# Shaping a minibinder for a beta-flower protein

The target is a five-fold beta-flower protein from Flavobacteriaceae, or possibly one domain of it. Its binding site combines hydrophobic residues from strands and a helix with polar loops.

Target sequence: MKTLKTKMDAILKNSNGQELLFLNQDDITNSSGQKLGYFIENNLYNVSNQKIGYFEKNEIFNNQGQVLGTVKNCDLLNANNQVIMQVDGKSEIDKIKIGTTFFYFLQ

The binder has 68 residues and meets the site mainly through its first helix.

Starting binder: PPATEAEKEFIQIDLYIFIRSKYIAGLKDAEEKAYAERDKILKENPGLDKEEFNRVFLRLLARAKAKA

Folding the sequences together gives this model.
């Protein structure tokens, strides 16, 4: 049923459908393909190799353990359960990964 | 031809992502890189109004710095 997937494993979109952040395997890029950061398992790192945040299950955290948001279906929600962005991904984990990047590279 | 509002919006968001990524990485030359990227965008996009774009750029730079 599934066809060959696109180049990206996940894409972060705004309400206008503009594609803003991209996941390929564990690498995070902008629209120009510049690397902005990466994941090792559930942990997000910047290009200086510093951990800047993480996720567990469908929840997104800062390094202080505060919940910043969640991913449900294709929606990224803030801590007040408001939909703020759309996430498109090949798996639930890929959607959570690209959703995590919003709080660090776009907000 | 003058840039459309949609083109300007995308360029500004993409610029913010670039600047923010440099500051969140703690790069000491993040501001220098931000100004260089502004100049590159202006060169590549002659439909942008330079004074208008610079005013937006300064707001995006301040926002990216404040979150560092």
């Amino acid at each position: 049923m599934k066809t060959l997937k696109t180049k990206m494993d996940a894409i972060l979109k705004n309400s206008n459908g503009q594609e803003l952040l991209f996941l390929n395997q564990d690498d995070i890029t902008n629209s120009s393909g510049q690397k902005l950061g990466y994941f090792i398992e559930n942990n997000l790192y910047n290009v200086s190799n510093q951990k800047i945040g993480y996720f567990e299950k469908n929840e997104i955290f800062n390094n202080q353990g505060q919940v910043l948001g969640t991913v449900k279906n294709c929606d990224l929600l803030n801590a007040n359960n408001q939909v703020i962005m759309q996430v498109d991904g090949k798996s639930e984990i890929d959607k959570i990964k690209i959703g995590t990047t919003f709080f660090y590279f776009l907000q | 031809p003058p840039a459309t509002e949609a083109e300007k919006e995308f360029i500004q968001i993409d610029l913010y992502i670039f600047i923010r990524s440099k500051y969140i990485a703690g790069l000491k030359d993040a501001e220098e890189k931000a100004y260089a990227e502004r100049d590159k965008i202006l060169k590549e996009n002659p439909g942008l109004d330079k004074e208008e774009f610079n005013r937006v750029f300064l707001r995006l730079l301040a926002r990216a710095k404040a979150k560092a």

All structures and effects on binding here are computed, not measured. Each step mutates the parent, the best design up to that point.

## Near the start of the first helix

What does A6→D do in the binder?

The modelled interface improves greatly. A6 only grazes the target's Q18, whereas D6 hydrogen-bonds to it through its own backbone. Aspartate often stabilizes the start of a helix and may help position that backbone. The mutation joins the parent.

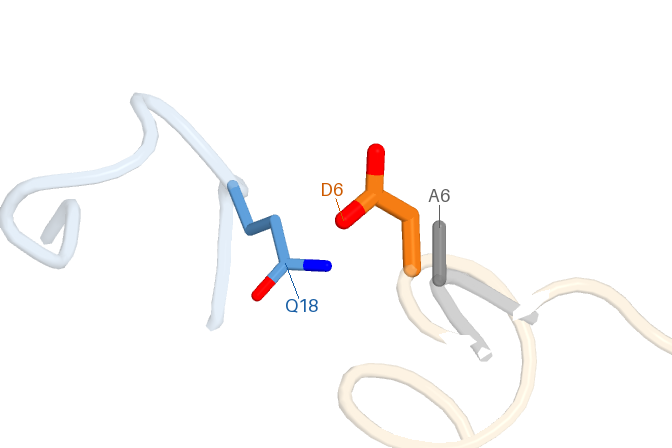
A6→D beside target Q18, with the old side chain gray, the new one orange and target residues blue, as in every close-up. These views use one predicted model apiece and draw its polar contacts as dashes; the description keeps to bonds found in a majority of the models.

How does F10→L fare?

Predicted binding is much weaker. The phenylalanine rests against target Q18 and L20, which leucine hardly reaches. Binder D14 gains contacts with target N30, S31 and S32, but binder E9 loses its hydrogen bond to target N16. Leucine probably cannot replace the ring's broad surface.

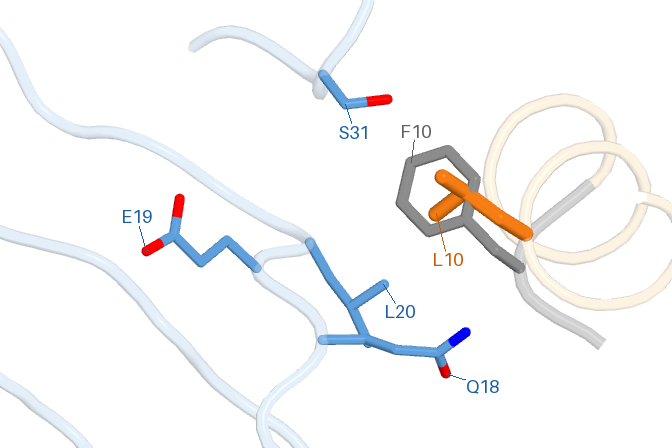
F10→L with target Q18, E19, L20 and S31.

## Along the binding face

What follows from A25→L?

The modelled interaction gets far weaker. At the other end of the helix, A25 touches target N46 and hydrogen-bonds through its backbone to target S48. The leucine variant cannot be placed reliably, so crowding against this loop is only a guess.

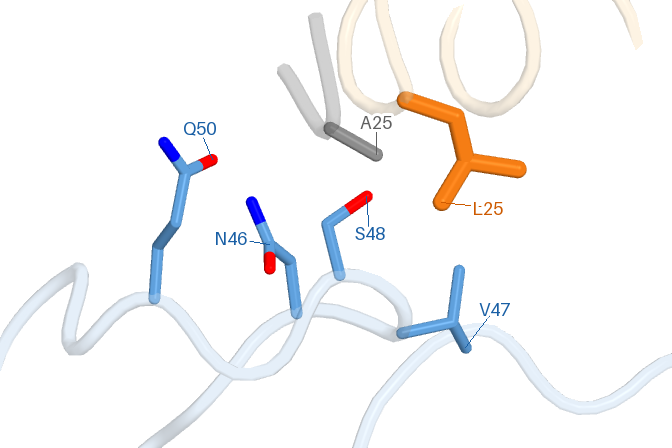
A25→L with target N46, V47, S48 and Q50.

What about F10→Q?

The modelled interface deteriorates sharply, and the binder's position becomes uncertain. A flexible, polar amide is presumably a poor substitute for the ring lying against target Q18 and L20.

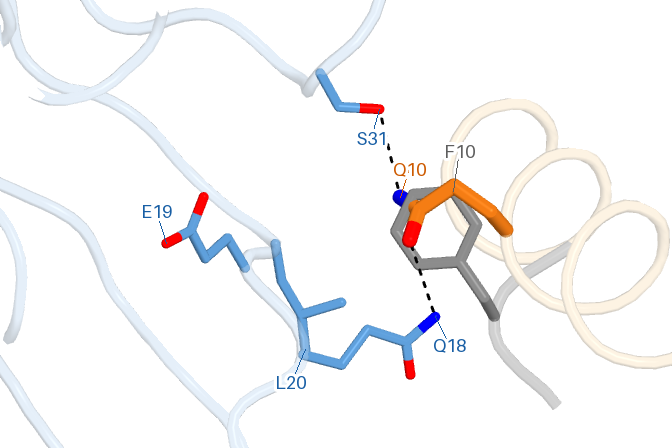
F10→Q with target Q18, E19, L20 and S31.

What is the effect of I13→A?

Predicted binding is stronger. Alanine keeps isoleucine's contact with target L20, and binder E9 gains a hydrogen bond to target N14. The smaller side chain may let the helix settle against that loop. The parent now carries D6 and A13.

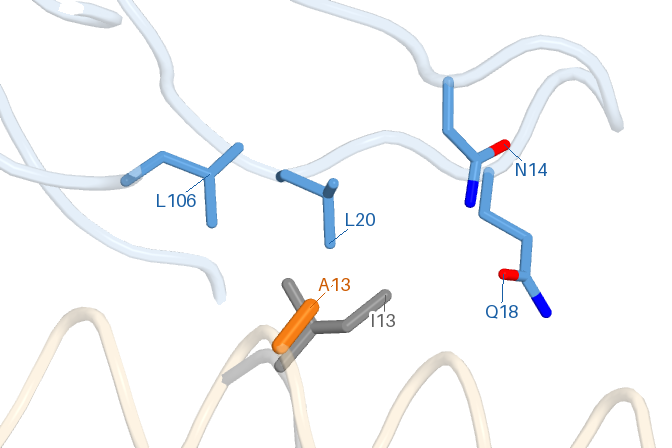
I13→A with target N14, Q18, L20 and L106.

How does A25→Y compare?

It makes the modelled interaction much weaker. Tyrosine keeps the backbone bond to target S48 and leans against V47 and S48. Despite some added contacts nearby, binder F18 loses target Q34 and binder S21 loses target L36. As with leucine, bulk here may displace the helix.

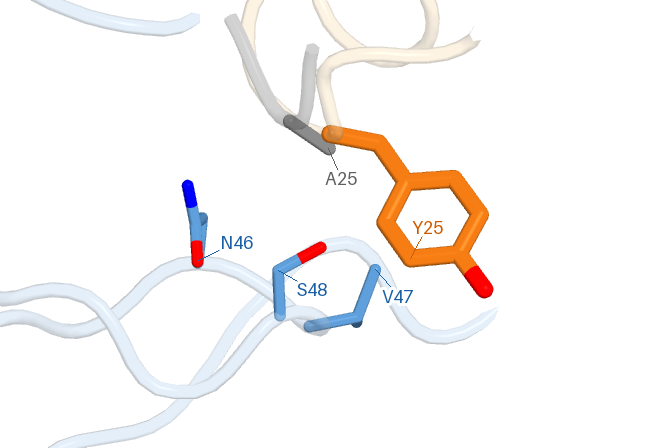
A25→Y with target N46, V47 and S48.

What happens with S21→I?

Predicted binding is far weaker. The small serine fits against target L36 and F105, while the isoleucine variant has no dependable placement. Hydrophobic neighbours might seem to suit isoleucine, but there may be no room for its branched side chain.

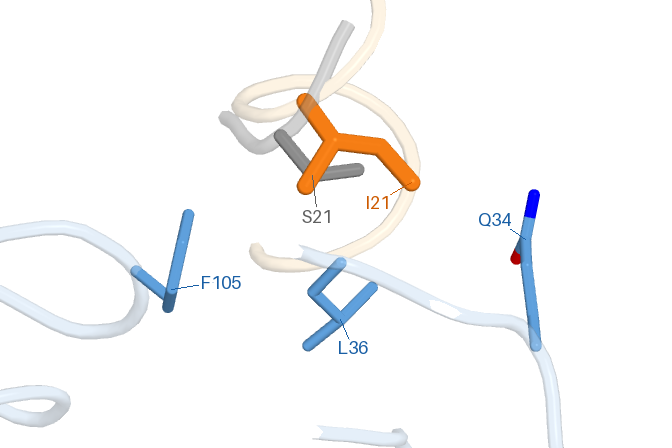
S21→I with target Q34, L36 and F105.

## The loop after the first helix

What does L27→E bring?

The modelled interface is essentially unchanged. Neither leucine nor glutamate keeps steady contact with the target from this binder loop, which probably explains why the added charge matters little. The parent retains L27.

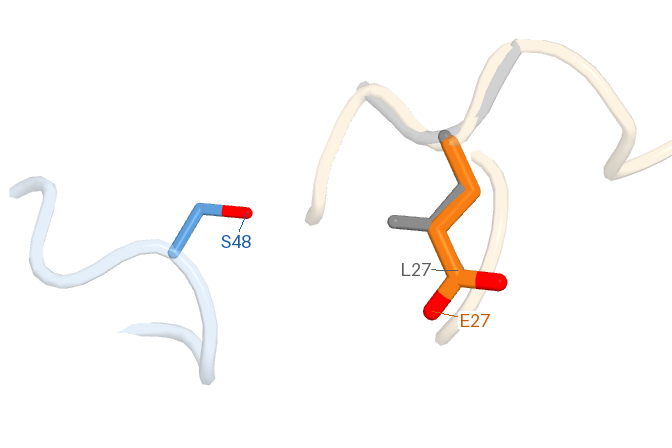
L27→E with target S48.

## The middle of the first helix

What comes of R20→Y?

The modelled interaction weakens greatly. Arginine lays its long side chain against target F105 and hydrogen-bonds to the backbone of target Y104. A rigid ring may be unable to do both, though the variant's placement is too uncertain to tell.

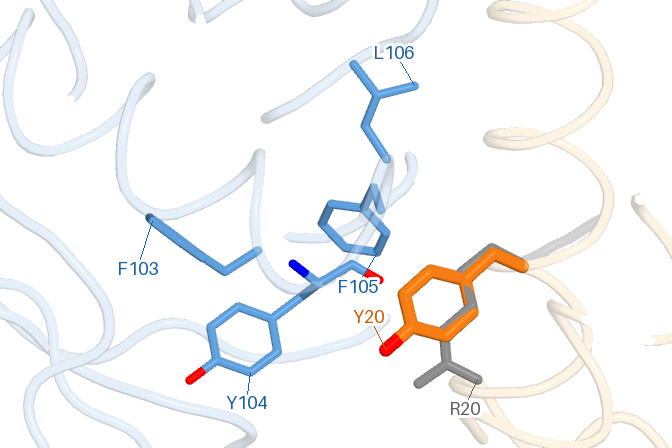
R20→Y, laid onto the earlier design's pose, with target F103, Y104, F105 and L106.

How does the swap I17→L turn out?

Predicted binding is much weaker. Isoleucine nestles among target L20, L21, F105 and L106; leucine trades L20 for the polar N30. Binder R20 and S21 both lose contact with target F105, and S21 also with target L36, although new hydrogen bonds form elsewhere. Since these side chains are isomers, shape seems to matter as well as hydrophobicity.

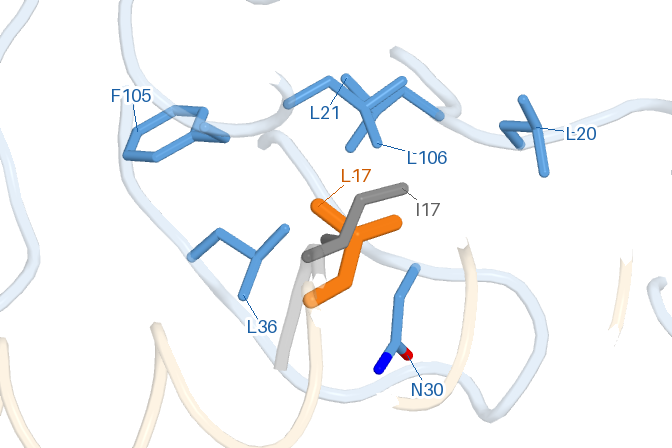
I17→L with target L20, L21, N30, L36, F105 and L106.

## Facing the loop around target Q18

Where does D6→F lead?

The modelled interface deteriorates greatly. D6 makes a backbone hydrogen bond to target Q18, but with phenylalanine no trustworthy arrangement emerges. A large nonpolar ring may suit neither the start of the helix nor the polar loop opposite.

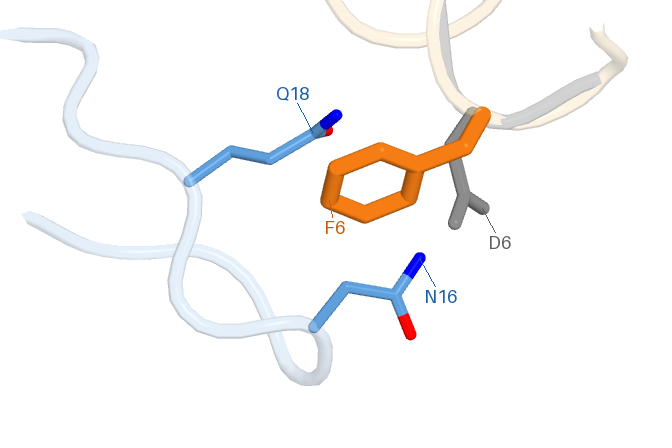
D6→F, laid onto the earlier design's pose, with target N16 and Q18.

And E9→A?

The modelled interaction gets weaker. Glutamate's carboxylate hydrogen-bonds to target N14 and N16, whereas alanine merely brushes target Q18. Losing those bonds is the likely cost, so E9 stays.

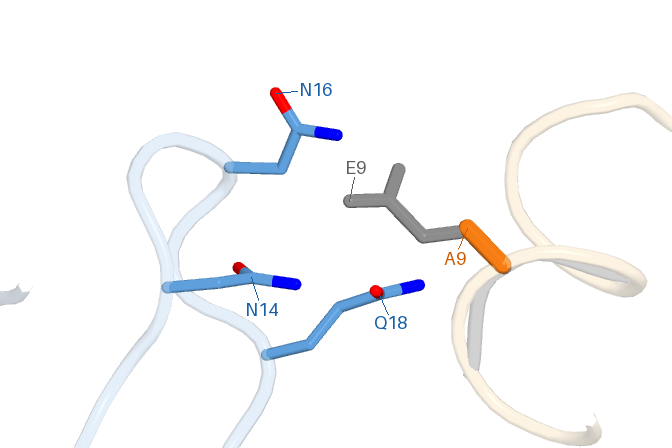
E9→A with target N14, N16 and Q18.

What does F10→M change?

Predicted binding becomes far weaker. Methionine keeps the contact with target L20 but loses Q18. Binder D14 gains contacts around target S31, while binder A13, R20 and I24 lose links to target L20, Y104 and F105, respectively. The ring may help seat the whole helix.

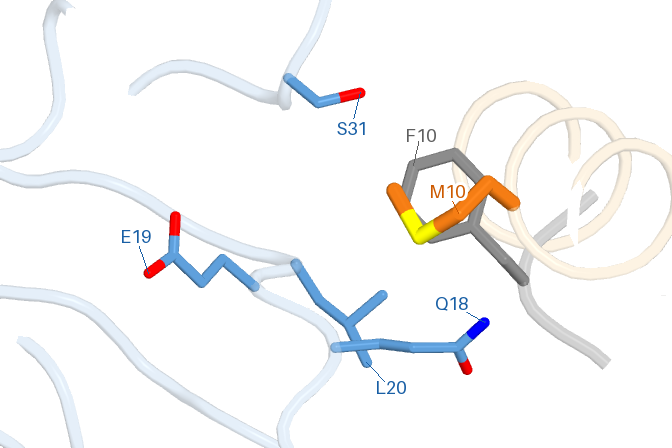
F10→M with target Q18, E19, L20 and S31.

## Around target L20

What results from I17→A?

The modelled interface deteriorates severely. Alanine still meets target F105 but misses L20, L21 and L106. Binder F10 and D14 gain contacts with target S31 and N30, while binder R20 loses its bond to the backbone of target Y104. A methyl group probably leaves the hydrophobic patch underfilled.

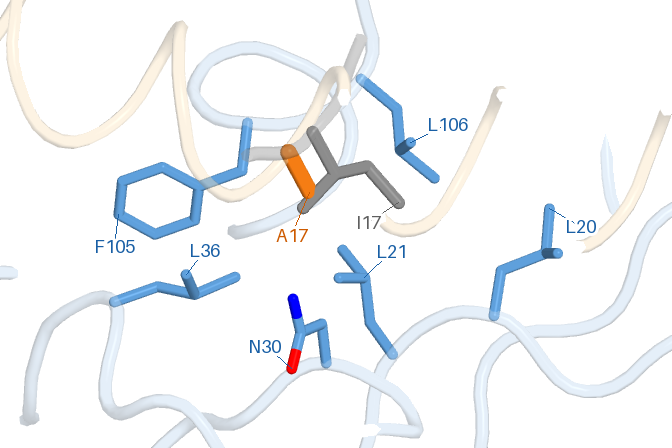
I17→A with target L20, L21, N30, L36, F105 and L106.

How does F10→L fare now that the parent has A13?

Again, predicted binding is much weaker. Leucine only skims target Q18, E19 and L20. Binder D14 gains contacts around target S31 as before, and binder R20 loses its bond to target Y104. The preference for phenylalanine appears to hold with either residue at binder position 13.

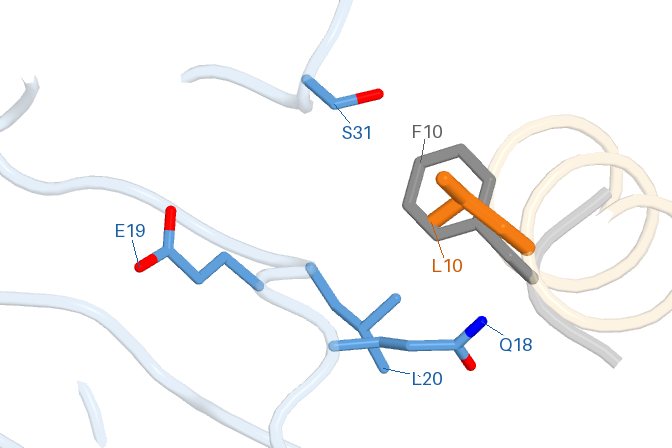
F10→L with target Q18, E19, L20 and S31.

What does I17→E do?

The modelled interaction gets far weaker, and the binder has no reliable placement. Taking isoleucine's place among target L20, L21, F105 and L106 would bury a charge in nonpolar surroundings, which is probably costly.

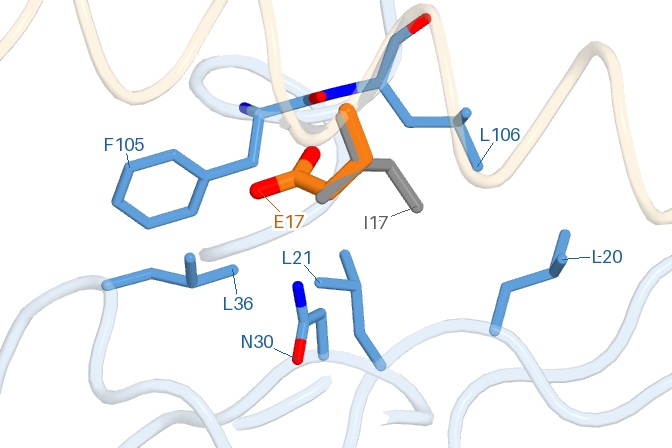
I17→E, laid onto the earlier design's pose, with target L20, L21, N30, L36, F105 and L106.

## What this target wants

The best design carries A6→D and I13→A. Its interface is modelled with confidence, and its predicted binding is much stronger than the starting binder's.

Final binder: PPATEDEKEFIQADLYIFIRSKYIAGLKDAEEKAYAERDKILKENPGLDKEEFNRVFLRLLARAKAKA

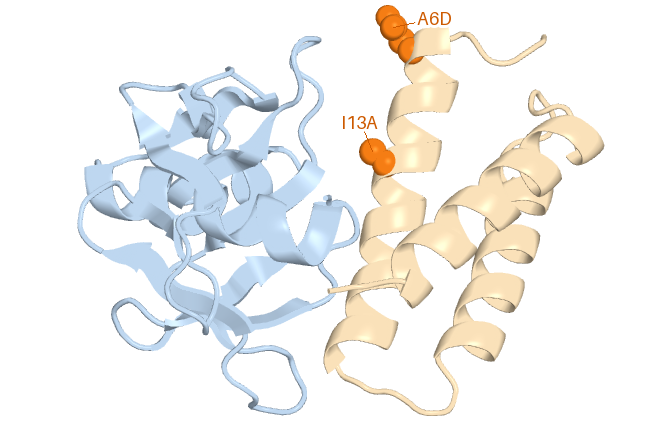
The whole final complex, with the target pale blue, the binder pale orange and the side chains that differ from the start as orange spheres.

The predictions favor a helix anchored by an aromatic F10 against target Q18 and L20, and a branched, hydrophobic I17 among target L20, L21, F105 and L106. They also favor small side chains at binder positions 13, 21 and 25, where the fit seems close.

The preferred polar residues are D6 beside target Q18, E9 reaching target N14 and N16, and the long R20 spanning target F105 and the backbone of Y104. Binder D14, Y16, F18, I24 and R63 also meet the target, but their preferences are untested.

The predictions argue against rings at binder positions 6 and 20, added bulk at 21 and 25, removing the carboxylate at 9, and shrinking or adding charge to 17. Even conservative hydrophobic swaps at 10 and 17 greatly weaken predicted binding.